The surface this binder covers on a Pseudomonas acyl carrier protein is mostly helical and rich in acidic side chains, with a lysine and some hydrophobic residues among them. The binder is an antibody Fv.

Target sequence: MPARNSIDSSSKESMRAAIEIKVREVVSEVSGEDVRKVRLDSSLVSLDCEDNVEEIADAIQDEFDLDQIDDDVVEGWRTVGDICRYVLKYP

Starting design: VH: EVKLVESGGGLVQPGGSLTLSCATSGFTFSKYPMYWVRQTPEKRLEWVAYIYYNGNVIYYSDAVKGRFTISRDNAKNTLFLQMSRLKSEDTAVYYCARRTSRGLDYWGQGTSVTVSS VL: DVVMTQTPLSLPVSLGDQASISCRSSQSLQIGNFLADLHWYLQKPGQSPKLLIYKASKRFSGVPDRFSGSGSGTDFTLKISRVEAEDLGVYFCSQSLTLIPYTFGGGTKLEIK

Folding the sequences together gives this model.
Amino acid sequence: MPARNSIDSSSKESMRAAIEIKVREVVSEVSGEDVRKVRLDSSLVSLDCEDNVEEIADAIQDEFDLDQIDDDVVEGWRTVGDICRYVLKYP
Amino acid sequence: EVKLVESGGGLVQPGGSLTLSCATSGFTFSKYPMYWVRQTPEKRLEWVAYIYYNGNVIYYSDAVKGRFTISRDNAKNTLFLQMSRLKSEDTAVYYCARRTSRGLDYWGQGTSVTVSS
Amino acid sequence: DVVMTQTPLSLPVSLGDQASISCRSSQSLQIGNFLADLHWYLQKPGQSPKLLIYKASKRFSGVPDRFSGSGSGTDFTLKISRVEAEDLGVYFCSQSLTLIPYTFGGGTKLEIK
């Protein structure tokens, strides 16, 4: 088994896909919706999650071992994809 | 001190039913997702079922889907596994475990289920 | 499902030895620079499994510092710098790449020669 430690475009796509899966799972659990119905373009309003966004933020912090996410960032999330973009850009 | 205690195991014939319970204490049960995990006679660990803290999201392994039902009573700090149409392949020690993003951090002592004709 | 493969199946040691256990996954457990979703459990004789190391390298509460985890991607190692009698038992690795399913390695039995 050769070790492929080089970073290439397929590795970046794999990282994005893995983040998207974990975020979708968090939103699925908070919303009570089947994960197959939770898509990146799903609005948090349509998933009935707008009042639960702090619970989502807490779960994201736990899943990815992140520092506390600023309240103004959390309040700005509109879609599942917004959450994914935050995690992808996390320093 | 976190404690999880399973009960309800026993010897059953194929096609039979059992309900397992997991009594919890020492933590706020209603804030944690829970797993049932089983250990086969060959000592392999296999997930069985998963339930989110509010009960709204439930998953089953393919091996048990349609036959087992996971549930929780957050007022009584208790997790359940209703097992029906039991098969010899379901013979195992059944554990409840508390799910965190950092793994299954606490497990019960297990309850033994033997399905034998 | 992510397949987890442990080697060796059995690891006989003398007390005080260093021990090393390998775990390999069928796909990467690493997301970018985040810690890998790989965890280690110890099941002592007659007991249930207990969390030992999480996220590949972090010791769970109360775990002695003679236990260390390392690795990334698909290849992970648990090391015990000086084996003590209380360390004997079966070690399992597991992955939590997705919320479900958690899958486990087949186990490595650490036992006295």
């Amino acid at each position: 088994m050769p070790a492929r430690n080089s970073i290439d475009s397929s590795s970046k796509e794999s990282m994005r896909a893995a983040i998207e899966i974990k975020v979708r799972e968090v939103v699925s659990e908070v919303s009570g919706e089947d994960v197959r119905k939770v898509r990146l373009d799903s609005s948090l309003v349509s998933l009935d999650c707008e009042d639960n966004v702090e619970e989502i933020a807490d779960a994201i912090q736990d899943e990815f071992d992140l520092d506390q996410i600023d309240d103004d960032v959390v309040e700005g999330w509109r879609t599942v994809g917004d959450i994914c973009r935050y995690v992808l850009k996390y320093p | 001190e976190v404690k999880l205690v399973e009960s309800g195991g026993g010897l059953v014939q194929p096609g039979g039913s059992l309900t397992l319970s997991c009594a919890t204490s020492g933590f706020t049960f209603s804030k944690y997702p829970m797993y049932w995990v089983r250990q086969t006679p060959e000592k392999r660990l296999e997930w069985v079922a998963y339930i989110y803290y509010n009960g709204n999201v439930i998953y089953y392994s393919d091996a048990v889907k349609g036959r087992f039902t996971i549930s929780r009573d957050n007022a009584k700090n208790t997790l359940f596994l209703q097992m029906s149409r039991l098969k010899s392949e379901d013979t195992a020690v059944y554990y409840c475990a508390r799910r965190t993003s950092r793994g299954l951090d606490y497990w019960g002592q297990g309850t033994s289920v033997t399905v034998s004709s | 499902d992510v397949v987890m493969t442990q080697t060796p199946l059995s690891l006989p040691v003398s007390l005080g030895d260093q021990a090393s256990i390998s775990c390999r996954s069928s796909q990467s457990l690493q997301i970018g620079n985040f810690l890998a979703d790989l965890h280690w459990y110890l099941q002592k004789p007659g007991q249930s499994p207990k969390l030992l190391i999480y996220k590949a390298s972090k010791r769970f509460s109360g775990v002695p510092d003679r236990f260390s985890g390392s690795g990334s991607g698909t290849d992970f190692t648990l090391k015990i710098s000086r084996v003590e009698a209380e360390d004997l038992g079966v070690y399992f690795c597991s992955q939590s790449l997705t919320l479900i399913p958690y899958t486990f390695g087949g186990g490595t039995k650490l036992e006295i020669k």

All structures and binding effects here are computed rather than measured. Binder residues are marked HC (heavy chain) or LC (light chain) and numbered sequentially along each chain; unmarked residues belong to the target. Each candidate is compared with the baseline, the best design so far.

The predicted binding verdict on HC Y52→N is an improvement. In CDR-H2, the tyrosine rests against E29, whereas asparagine only grazes S28, E29 and G32. The pose shifts, and neighbouring HC Y53 trades its hydrogen bond to E55 for one to the V30 backbone, settling against E29 and V30. The smaller residue may let the loop seat better. This replacement joins the baseline.

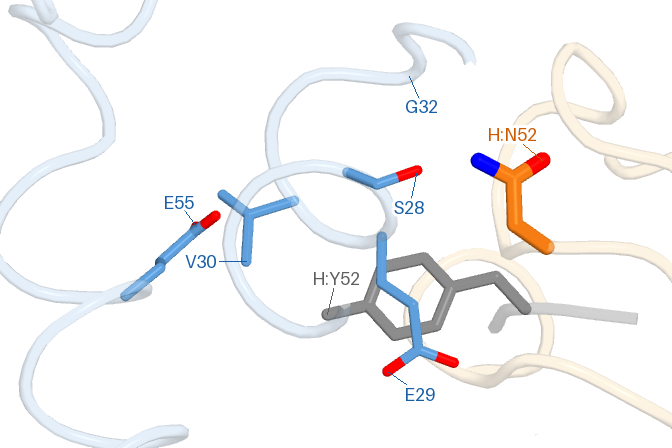
HC Y52→N, with the old side chain in gray, the new one in orange, and target residues S28, E29, V30, G32 and E55 in blue. In every panel, a dashed line is a polar contact in that particular model; the text goes by what most predictions agree on, which may be fewer bonds.

Under LC D37→L, modelled binding is better. This CDR-L1 position gives up a salt bridge with K22 and packs against that lysine instead, whose long hydrocarbon stem plausibly suits leucine. The pose shifts again, and HC Y59 gains hydrogen bonds to S28 and the V35 backbone. The leucine is carried forward.

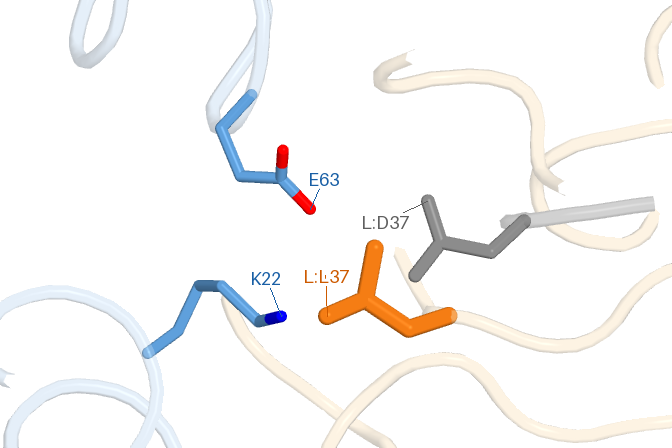
LC D37→L with target K22 and E63.

Candidate LC L35→P shows a loss in predicted affinity. The CDR-L1 leucine lies against F64 and D65, while proline keeps only D65. The binder moves, and HC Y59 loses those hydrogen bonds. Proline's short reach or constrained backbone could be responsible, and the leucine stays.

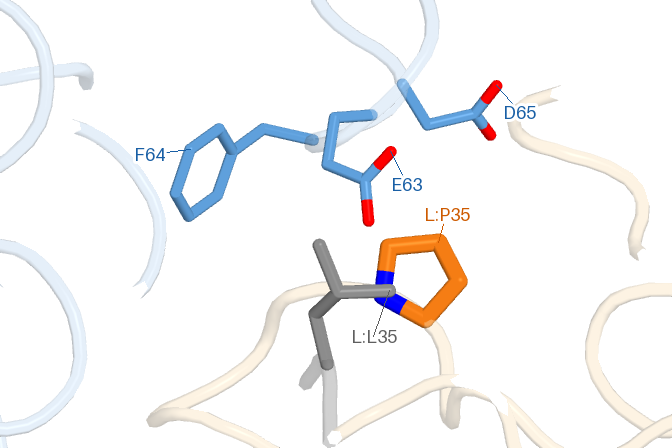
LC L35→P beside target E63, F64 and D65.

LC S96→M is predicted to weaken binding. This CDR-L3 residue hydrogen-bonds to K22 through its backbone with either side chain, so the contacts do not explain the loss. Serine is kept.

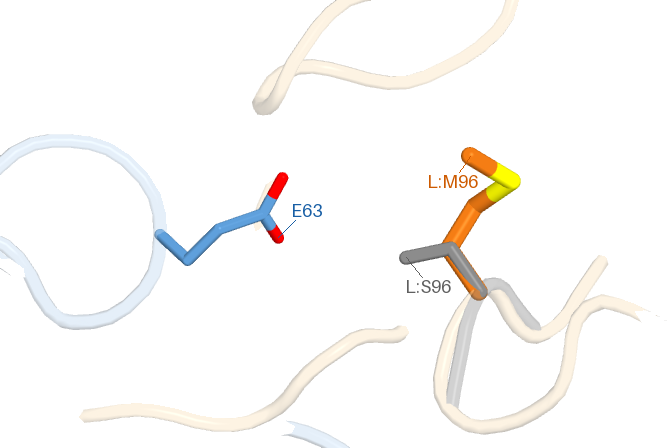
LC S96→M with target E63.

For HC N52→R, the computed verdict is steady binding. In the current baseline, the asparagine hydrogen-bonds to the E29 backbone. Arginine instead bonds to the S28 side chain and the backbones of S28 and E33, and lies along S28 and E29. Losses elsewhere, including the bond from HC Y59 to S28, may offset these gains. Asparagine remains.

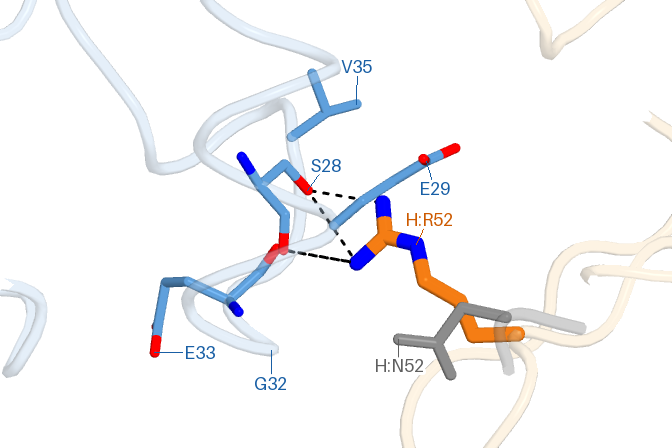
HC N52→R among target S28, E29, G32, E33 and V35.

Under LC L97→W and LC T98→N together, predicted binding is far worse. In CDR-L3, the leucine contacts A18 and I21 and bonds to K22 through its backbone; tryptophan retains only A18. LC position 98 makes little contact either way. A bulky ring may fit poorly against this helix, but the two effects cannot be separated. Neither replacement is kept.

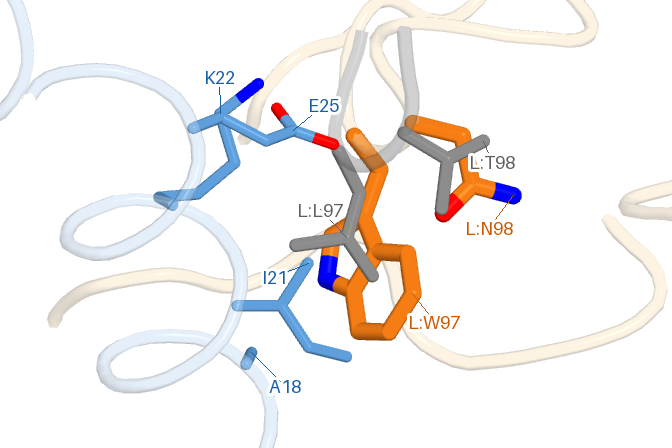
LC L97→W and LC T98→N with target A18, I21, K22 and E25.

The candidate pairing HC V57→L with HC S101→N shows a gain in predicted affinity. In CDR-H2, valine's packing against G32 gives way to light contact with S28, E29 and the G32 to D34 loop. In CDR-H3, asparagine preserves serine's contacts with D62 and E63 and adds a hydrogen bond to the D62 backbone. That bond may help, although neither replacement is tested alone. Both enter the baseline.

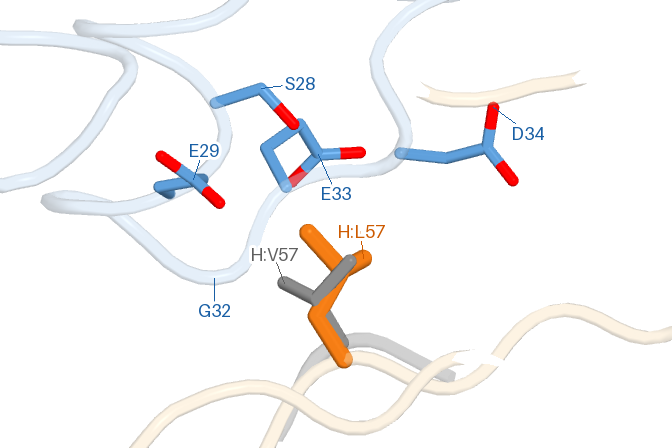
HC V57→L near target S28, E29, G32, E33 and D34.

LC G32→Q with LC T98→I leaves modelled binding about as it is. The CDR-L1 glycine only brushes M15, whereas glutamine bonds to the F64 and Y90 backbones and meets F64 and P91. LC position 98 stays at the fringe of I21 and E25, and LC L99 loses its packing against E29. The added contacts bring no net benefit, and the pair is set aside.

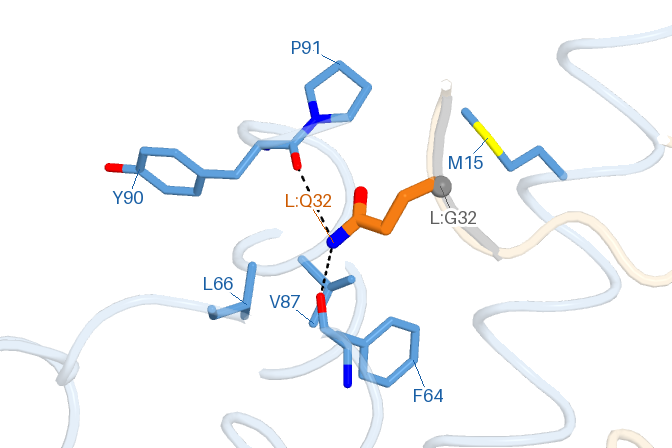
LC G32→Q with target M15, F64, Y90 and P91.

The verdict on LC L97→I is that predicted binding worsens. Leucine's packing against A18 and I21 and its backbone bond to K22 give way to glancing contacts. Isoleucine is equally large but branches closer to the backbone, which suggests that shape matters here as well as hydrophobicity. The baseline keeps leucine.

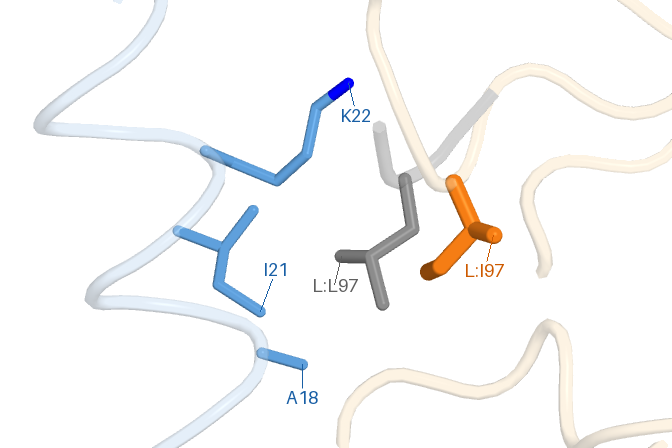
LC L97→I beside target A18, I21 and K22.

Under LC L99→R, computed binding is worse. Both side chains lie against E25 and E29, and arginine adds salt bridges to each, plus a hydrogen bond to S28. However, the bond from this CDR-L3 residue's backbone to E25 disappears. The new charge pairs may not repay that loss and the cost of shedding water. The replacement is dropped.

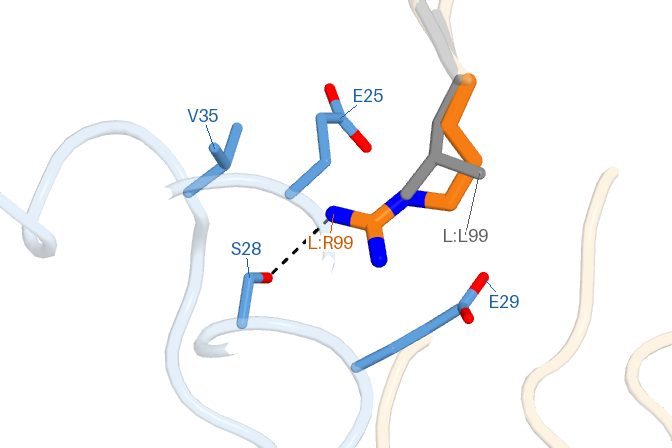
LC L99→R with target E25, S28, E29 and V35.

Candidate LC L37→S shows a large loss in predicted affinity. Leucine's packing against K22 vanishes, and serine finds no lasting contact. The salt bridge from LC K55 to D65 also goes, as does the contact of LC L97 with I21. Leucine stays, and its advantage over both aspartate and serine points to a need for nonpolar bulk.

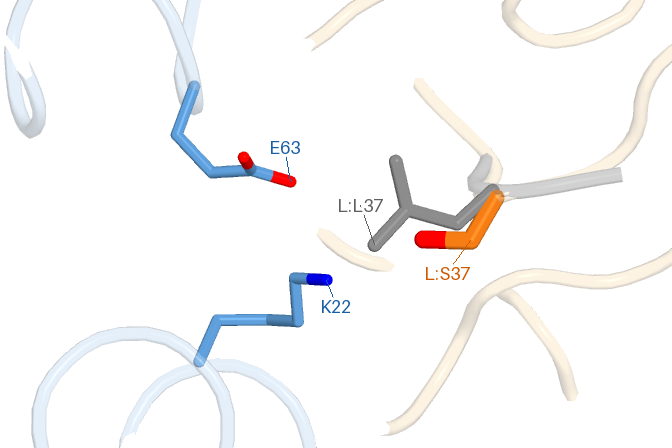
LC L37→S with target K22 and E63.

Combining HC N52→S with LC L99→V is expected to weaken binding. Serine loses asparagine's hydrogen bond and packing at E29, while valine keeps leucine's contacts with E25 but no longer reaches E29. Both shorter side chains thus retreat from the same glutamate, and either could account for the result. The baseline is unchanged.

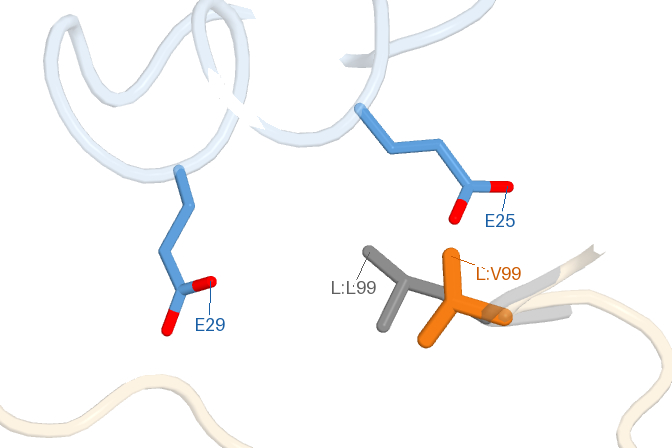
LC L99→V beside target E25 and E29.

For HC R99→K, the modelled verdict is that binding holds steady. Lysine preserves the salt bridge from CDR-H3 to E29, though it sits near the like charge of K22. Either positive side chain appears to serve, and arginine is retained.

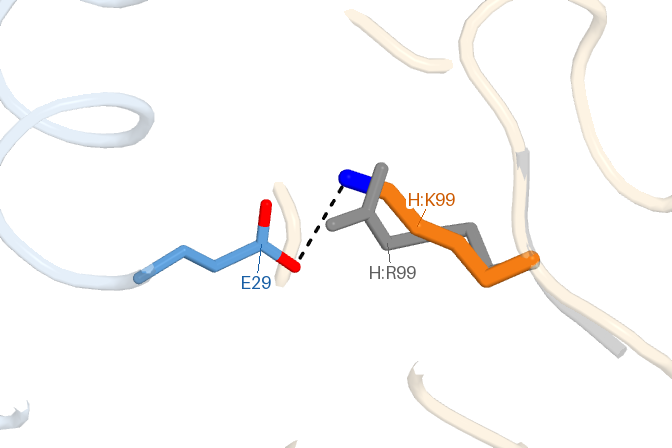
HC R99→K with target E29.

Under LC G32→L, predicted binding is essentially unaffected. Leucine rests against F64, where glycine merely skims M15. As in the candidate carrying glutamine here, extra contact from this position seems to add little. Glycine stays.

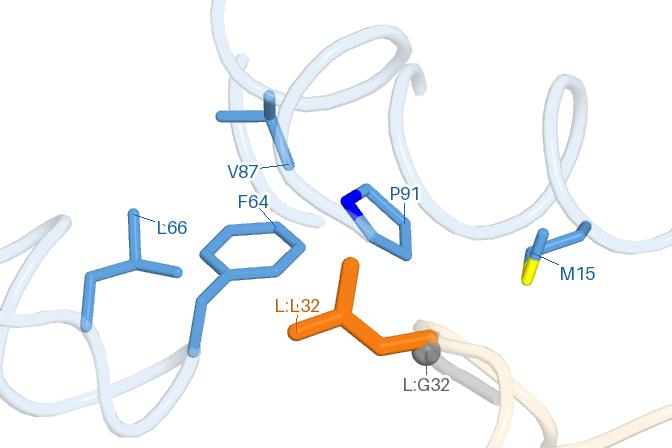
LC G32→L among target M15, F64, L66, V87 and P91.

The candidate with HC N52→F and LC L35→P shows a large loss in computed affinity. Phenylalanine contacts E29 and V30 but cannot supply asparagine's hydrogen bond to the E29 backbone, and proline again loses F64. Proline was unfavorable alone on an earlier baseline, so the ring's share of the loss is uncertain. Neither is adopted.

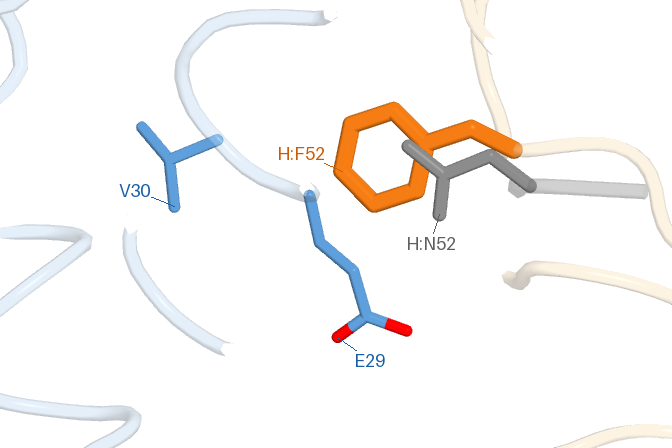
HC N52→F beside target E29 and V30.

HC P33→I with LC S28→L is predicted to weaken binding greatly. Faint contacts become closer packing, with E29 for the CDR-H1 isoleucine and S14 for the CDR-L1 leucine. Meanwhile LC I31 exchanges A18 and F64 for M15, and HC Y59 loses D34. Added bulk or the removal of proline may disturb the surrounding fit, but neither is isolated. The pair is discarded.

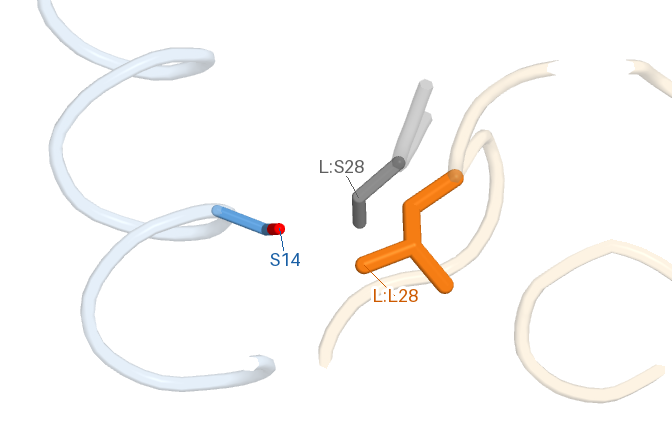
LC S28→L with target S14.

The best design overall carries HC Y52→N, HC V57→L, HC S101→N and LC D37→L, and its predicted binding is far better than that of the starting design.

Final design: VH: EVKLVESGGGLVQPGGSLTLSCATSGFTFSKYPMYWVRQTPEKRLEWVAYINYNGNLIYYSDAVKGRFTISRDNAKNTLFLQMSRLKSEDTAVYYCARRTNRGLDYWGQGTSVTVSS VL: DVVMTQTPLSLPVSLGDQASISCRSSQSLQIGNFLALLHWYLQKPGQSPKLLIYKASKRFSGVPDRFSGSGSGTDFTLKISRVEAEDLGVYFCSQSLTLIPYTFGGGTKLEIK

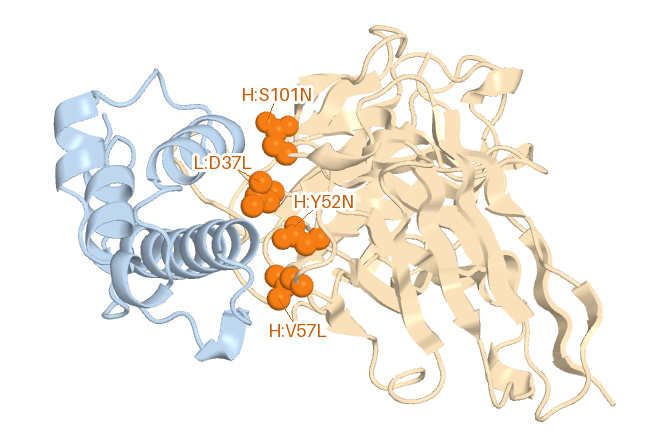
The whole final complex, with the target in pale blue, the binder in pale orange and the side chains that differ from the start as orange spheres.

The predictions favor well-shaped nonpolar side chains along the target helix that runs through A18 and E29. Leucine is preferred at LC 37 against K22, at LC 97 against A18 and I21, and at LC 99 against E25 and E29. The CDR-L3 backbone supplies hydrogen bonds to K22 and E25.

Around E29, the favored design uses polar partners: HC Y50, a hydrogen-bonding residue such as asparagine or arginine at HC 52, and a positive charge at HC 99. Nearby, HC Y59 holds D34 and V35. From D62 to D65, it combines hydrogen bonding by HC N101, favored together with HC L57, with packing by LC I31 and LC L35 and salt bridges from LC K55 and LC K58.

The predictions argue against proline at LC 35, small polar residues at LC 37, methionine at LC 96, isoleucine at LC 97, arginine at LC 99, and enlarging HC 33 and LC 28 together. Even on this acidic surface, they tend to favor preserving the existing packing and backbone hydrogen bonds over adding a salt bridge or another contact at the rim.